# Mutating a minibinder against Spore-associated protein A

The target is Spore-associated protein A from Actinoplanes.

Target sequence: MAAAAAIATVVVDVAPASAGAYGCAGVAVDSDTITRGGRTLGWLTFYWDSASGDNCAVMVKNGDVLPGRVPMQVAIHQAEAPYRTVQDPGNYTWYAGPVKVDGRNKCVWANGHIDGVGGVIDDHCG

Starting binder sequence: MKFELNLEWTNEEDFKKLVELKKSVLEDFKKAGKTEEEGKKFFLELAKELTGIYLTYQHKKRFQ

Folding the sequences together gives this model.
């Protein structure tokens, strides 16, 4: 009875950043790897969910490089009417987000920072 | 380049400046005979630096 549980537990924990687990649905369609001095500080990842028509973004911290709580922000923006912006600024130990806007038939951008270093994903138009 | 840095965060106004900056950079690169891809690369590096400056400043104001 104990042997069956160990394999499933290991597999479930292995890929949280790439699977959209941070509350973003759909498929990761772009990312910006945020670096300082040749070290990766974190990842800004941008999603498209065809079921909802949403774009979604999340900023995930590389805890091996930036341990503890650091200033972080992710934001997502419609680049045309109605120009909605949603943001999540904070001091986080793991990730900022998710942030979502309707992406159907409009261009959407995301940006943010981690520990003062900026990231930008521009011009995803649907 | 005629980009005025405004350290007071307003989501719509500050984002519109980035969109306007992209248009200006691409137009300048086109006039200089450079490719659209070269202009996009230059824009993204500049936008990342400006985003870092703007959002770090606003973060410190919000969470001091």

All structures and binding effects here are computed, and would need experiments to confirm them.

## Round 1: K48R

The predicted binding call for K48R is a loss against the starting design, our first running best. K48, on binder helix 2, forms a salt bridge with target D32 and rests against target G119 and V120. Arginine keeps both the charge and these partners, so the contacts alone do not explain the loss.

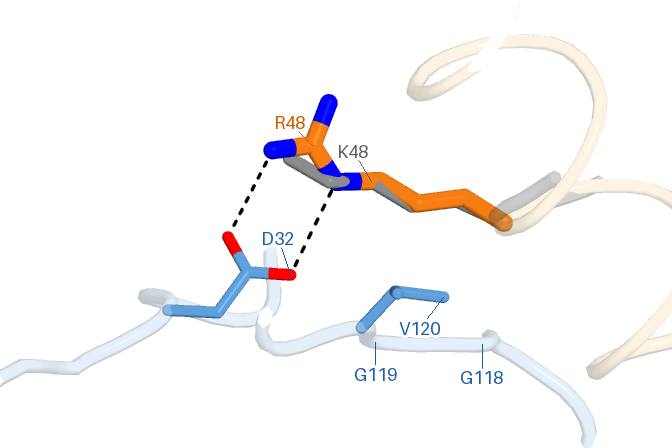
K48R, with the old side chain in gray, the new one in orange, and target D32, G118, G119 and V120 in blue. Dashes in these pictures mark polar contacts in a single prediction; the text counts only contacts that most of the models share.

## Round 2: K48A

On this prediction, K48A would make binding much weaker. The variant cannot be placed reliably on the target. Alanine has neither lysine's charge for target D32 nor its reach toward G119 and V120, which probably makes it costlier than arginine.

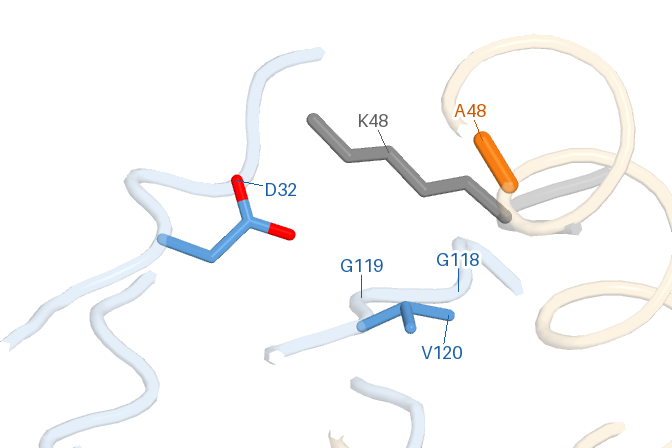
K48A laid onto the earlier design's pose, with target D32, G118, G119 and V120.

## Round 3: R62W

The R62W variant is assessed here, and its predicted binding is far weaker than that of the running best. R62, on binder helix 2, lies against target P89; with tryptophan, the binding geometry becomes uncertain. A rigid, bulky ring may not fit where flexible arginine does.

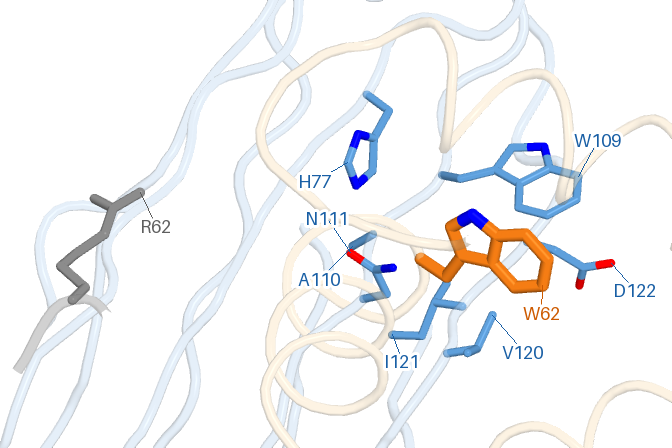
R62W laid onto the earlier design's pose, with target residues including H77, W109, N111 and V120.

## Round 4: F15E

The computed call for F15E is a large loss. F15, on binder helix 1, nestles against target H77, A79 and W109, whereas the variant has no dependable placement. Putting a charge against these rings and a methyl group likely sacrifices hydrophobic contact and strips water from the carboxylate.

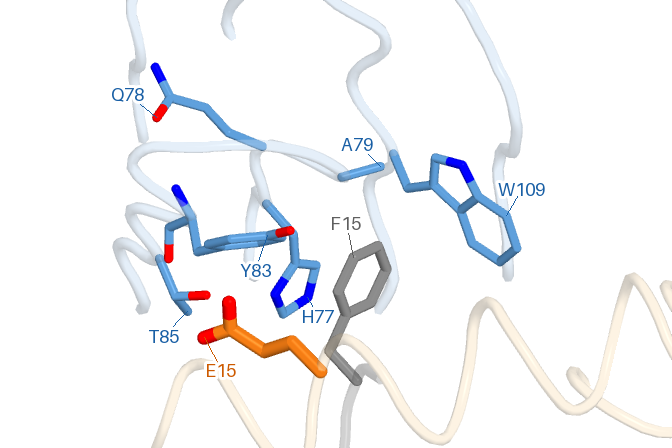
F15E laid onto the earlier design's pose, with target residues including H77, A79 and W109.

## Round 5: G52M

As modelled, G52M would greatly weaken binding. G52, on binder helix 2, only grazes target G116 and G118, and methionine leaves the complex poorly defined. Having no side chain here may be what lets the helix approach closely.

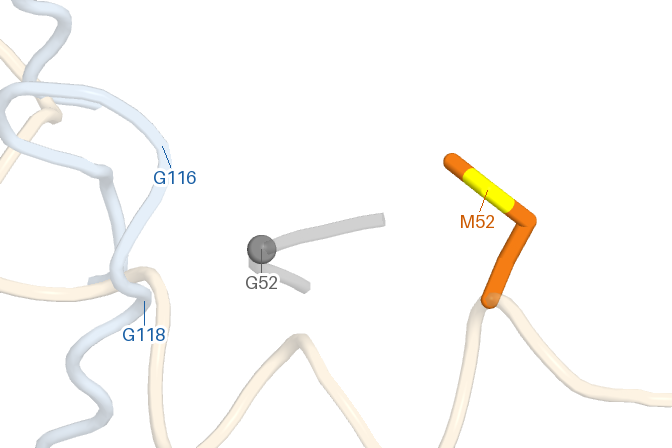
G52M laid onto the earlier design's pose, with target G116 and G118.

## Round 6: F63H

For F63H, predicted binding falls far below that of the running best. Binder F63 covers target P89 and G90, while the histidine variant finds no convincing position. Aromatic rings often stack well on proline, and the smaller, more polar imidazole may do so less well.

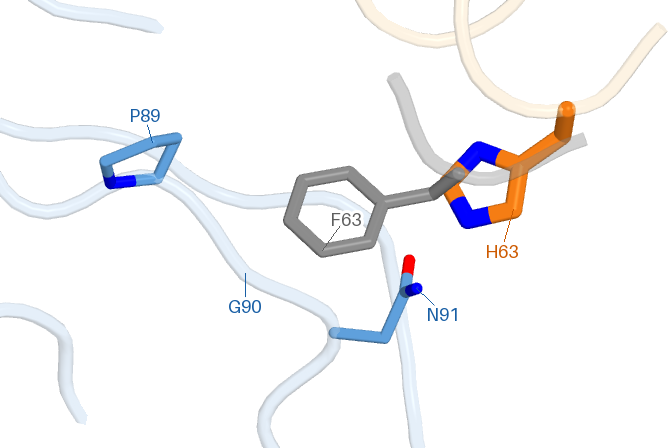
F63H laid onto the earlier design's pose, with target P89, G90 and N91.

## Round 7: L44N

The predicted call for L44N is a loss. L44, on binder helix 2, touches target V120 and D122; with asparagine, the binder's placement is unsure. A polar amide is plausibly a poorer partner for the valine.

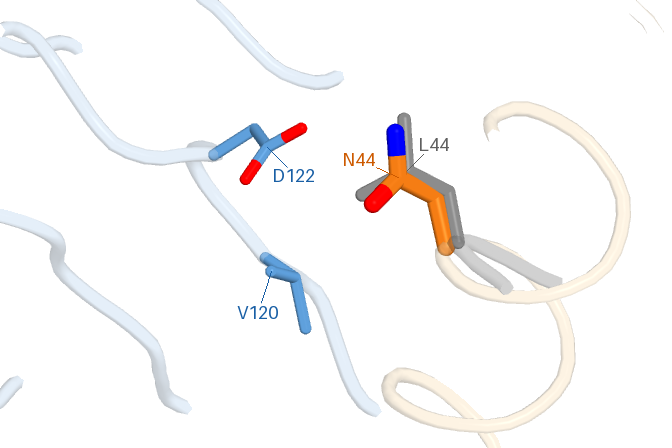
L44N, with target V120 and D122.

## Round 8: L44F

On this prediction, L44F would make binding weaker. Leucine's fit against target V120 and D122 again gives way to an uncertain arrangement. Since both a polar and a larger hydrophobic replacement lose, shape seems to matter alongside hydrophobicity.

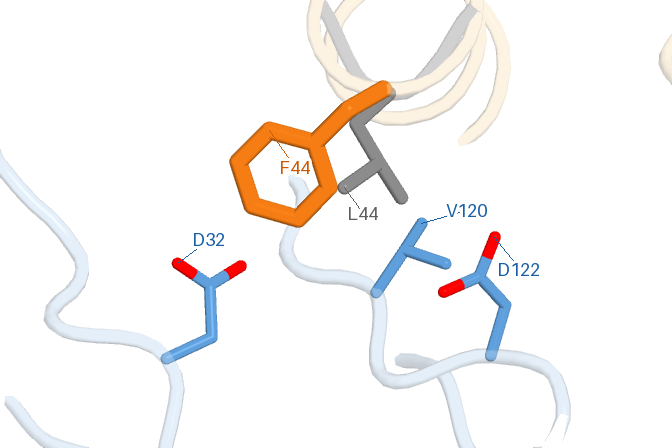
L44F, with target D32, V120 and D122.

## Round 9: L55E

The L55E variant is expected to bind far more weakly than the running best. L55, on binder helix 2, sits over target strand residues Q73, G112 and H113. Glutamate yields no trustworthy complex, perhaps because its charge would be buried without adequate compensation.

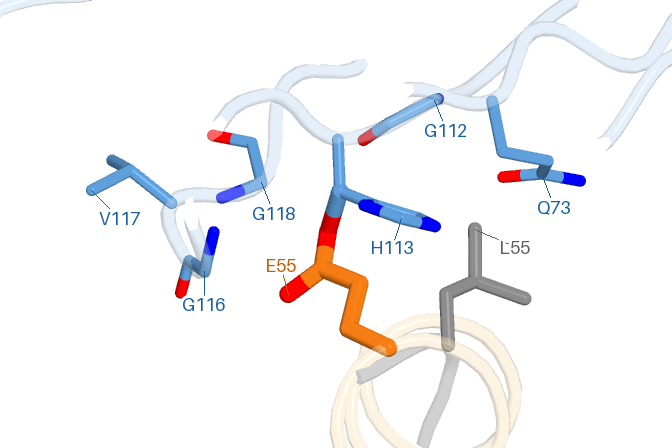
L55E, with target residues including Q73, G112 and H113.

## Round 10: L55M

The computed call for L55M is a large gain. Methionine keeps leucine's contacts with target Q73, G112 and H113 and adds N111, while binder K48 picks up target G118. An uncharged, unbranched chain may follow this strand surface better. L55M is carried forward into the running best.

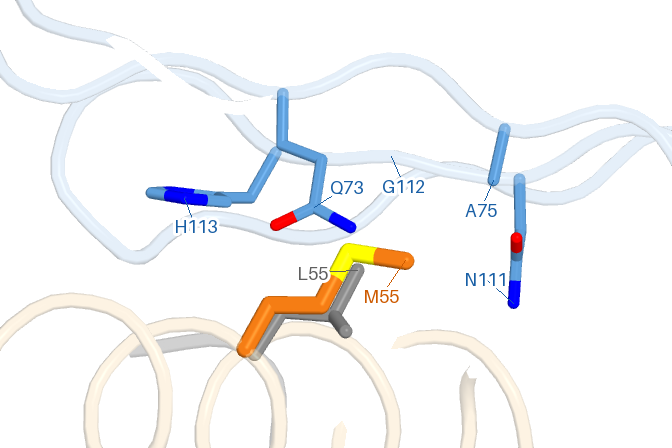
L55M, with target Q73, A75, N111, G112 and H113.

## Round 11: V19Y

As modelled, V19Y would leave binding about the same. On binder helix 1, tyrosine retains valine's contacts with target A79 and W109 and adds a hydrogen bond to D123. However, binder K22 and F43 lose target W109, and binder F15 trades target A79 for Q87. The changes appear to cancel, and V19 stays.

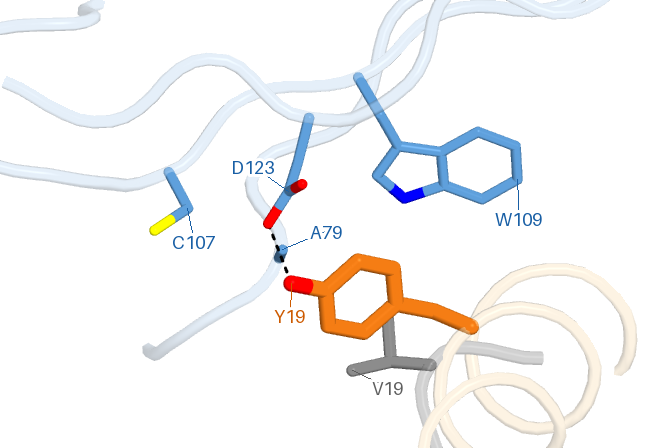
V19Y, with target A79, C107, W109 and D123.

## Round 12: T51G

For T51G, predicted binding is much weaker than that of the running best. Binder T51 hydrogen-bonds to target N111 and lies against both it and G112. With glycine, no reliable binding mode emerges, probably because those side-chain contacts vanish and helix 2 becomes more flexible.

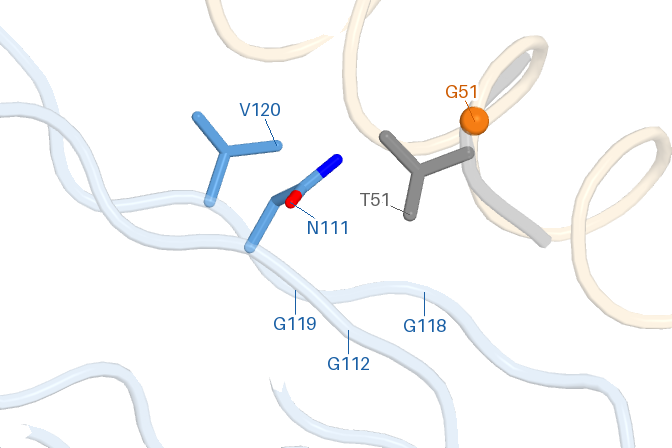
T51G, with target N111, G112, G118, G119 and V120.

## Round 13: H59F

The predicted call for H59F is a large loss. H59, on binder helix 2, contacts target P71 and G90 and hydrogen-bonds to N91. Phenylalanine touches P71 and N91 but cannot make that bond, and binder R62 and F63 both lose target P89. Histidine's polar ring may help position this end of the helix.

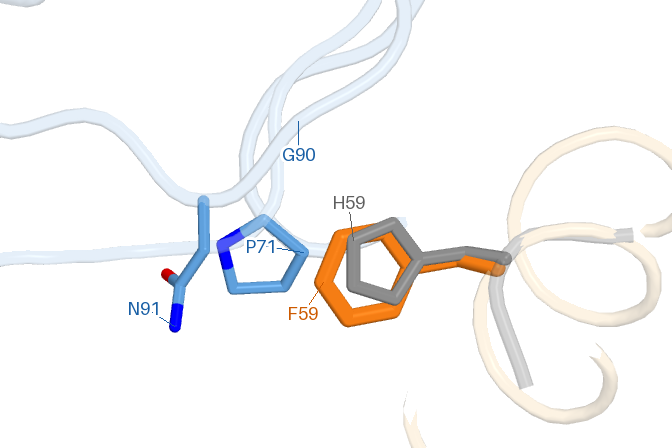
H59F, with target P71, G90 and N91.

## Round 14: H59D

On this prediction, H59D would make binding weaker. Aspartate exchanges histidine's contacts with target P71, G90 and N91 for a hydrogen bond to target H113, and binder L44 loses target V120. The new bond may soften the loss relative to phenylalanine without replacing what histidine provides.

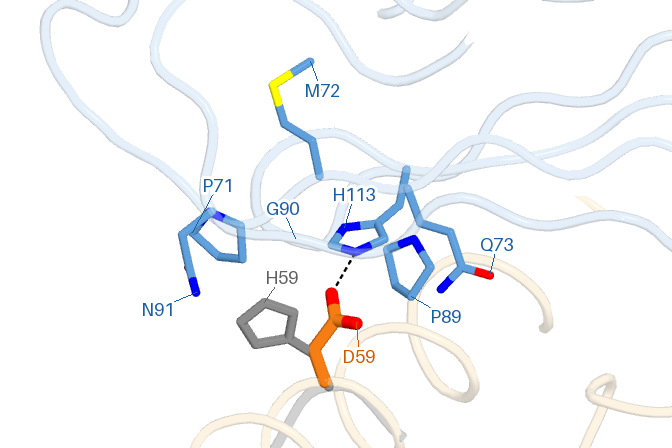
H59D, with target residues including P71, G90, N91 and H113.

## Round 15: K48L

The K48L variant is expected to bind far more weakly than the running best. Lysine pairs with target D32 and runs along G118, G119 and V120; leucine leaves the binder's position unresolved. Both neutral replacements cost more than arginine does, suggesting that the positive charge matters.

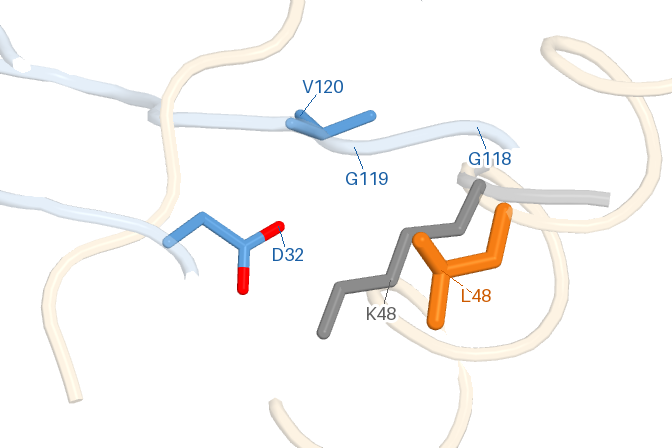
K48L laid onto the earlier design's pose, with target D32, G118, G119 and V120.

## Round 16: L18F

The computed call for L18F is a loss. Either side chain reaches target W109 from binder helix 1, but with phenylalanine, binder V19, K22 and F43 lose that tryptophan. Binder W9, F15 and T51 gain target N111, Q78 and G118, respectively. The larger ring may crowd out neighbours whose contacts are worth more.

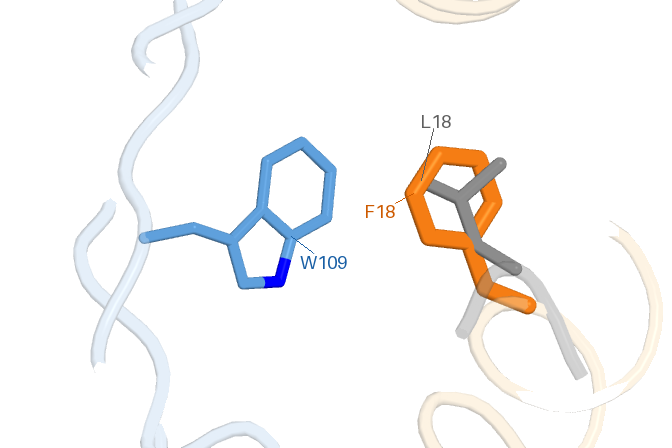
L18F, with target W109.

## Round 17: F43M

As modelled, F43M would weaken binding. F43, on binder helix 2, leans on target W109, whereas methionine makes no persistent contact. The binder shifts: its F15 leaves target H77 and W109 for Y83, and its K16 loses target Y83. The aromatic ring thus seems to help hold the binder in register.

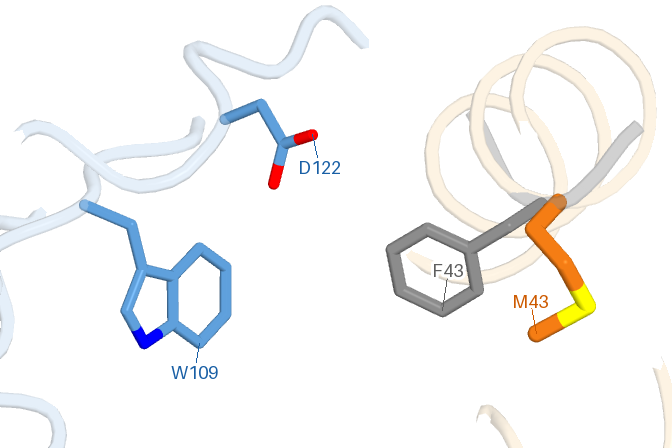
F43M, with target W109 and D122.

## Round 18: N11I

For N11I, predicted binding is stronger than that of the running best. N11, on binder helix 1, has no consistent partner on the target, but isoleucine meets target H77, T85 and Q87. Binder Y54 gains a hydrogen bond to target N111, while binder E12 and K16 lose target Y83 and binder L18 loses target W109. Added nonpolar coverage of the strands plausibly outweighs these losses. N11I is carried forward with L55M.

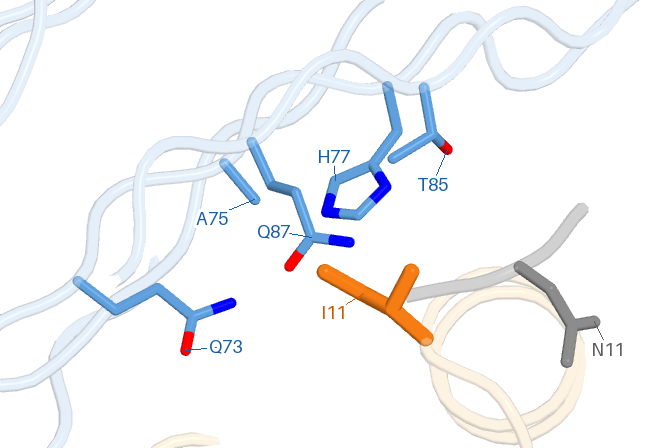
N11I, with target Q73, A75, H77, T85 and Q87.

## Round 19: D14Y

The predicted call for D14Y is a gain. Neither residue at this position on binder helix 1 holds a steady contact with the target. Binder F15 gains target A75, T85 and N111 while losing A79 and W109, and binder I11 loses target H77. The benefit may be indirect, through the seating of the helix, but the contacts do not establish this. D14Y is kept.

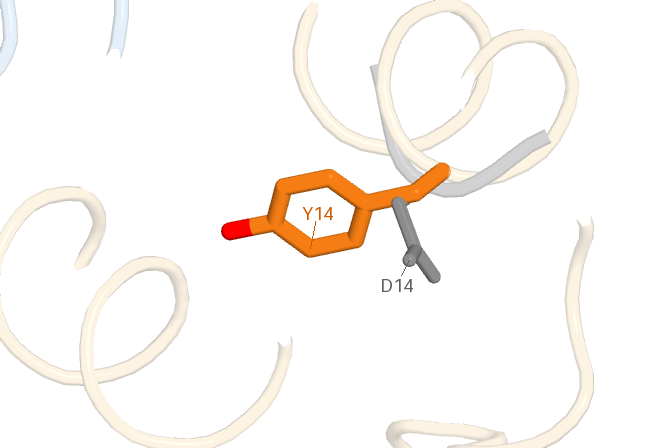
D14Y, with no target residue close enough to be drawn.

## The final design: N11I+D14Y+L55M

The overall best design is N11I+D14Y+L55M, predicted to bind far better than the starting design, with a confidently modelled interface.

Final binder sequence: MKFELNLEWTIEEYFKKLVELKKSVLEDFKKAGKTEEEGKKFFLELAKELTGIYMTYQHKKRFQ

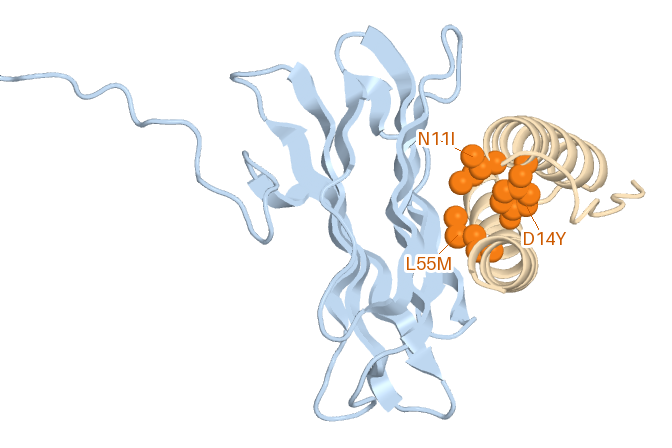
The whole final complex, with the target pale blue, the binder pale orange, and the side chains changed by N11I+D14Y+L55M as orange spheres.

## What this target wants from a binder

On binder helix 1, the predictions favor nonpolar coverage of the target's strands: isoleucine at 11 against target Q87, and phenylalanine at 15 against target A75, H77, T85 and N111. Tyrosine at binder position 14 seems to help indirectly. Around target W109, they favor the combination of binder L18, V19, K22 and aromatic F43, with K22 also pairing with target D122 and D123. Binder position 19 tolerates tyrosine.

Along binder helix 2, they favor leucine at 44 for target V120, lysine at 48 for target D32, threonine at 51 for target N111, glycine at 52, and flexible methionine at 55 over target G112 and its neighbours. Binder H59 supplies a hydrogen bond to target N91, and binder R62 and F63 cover target P89.

In the binder, the predictions argue against acidic residues at 15, 55 or 59, a neutral residue at 48, extra bulk at 18, 44, 52 or 62, greater polarity at 44 or 63, and giving up the ring at 43 or the hydrogen bonds at 51 and 59.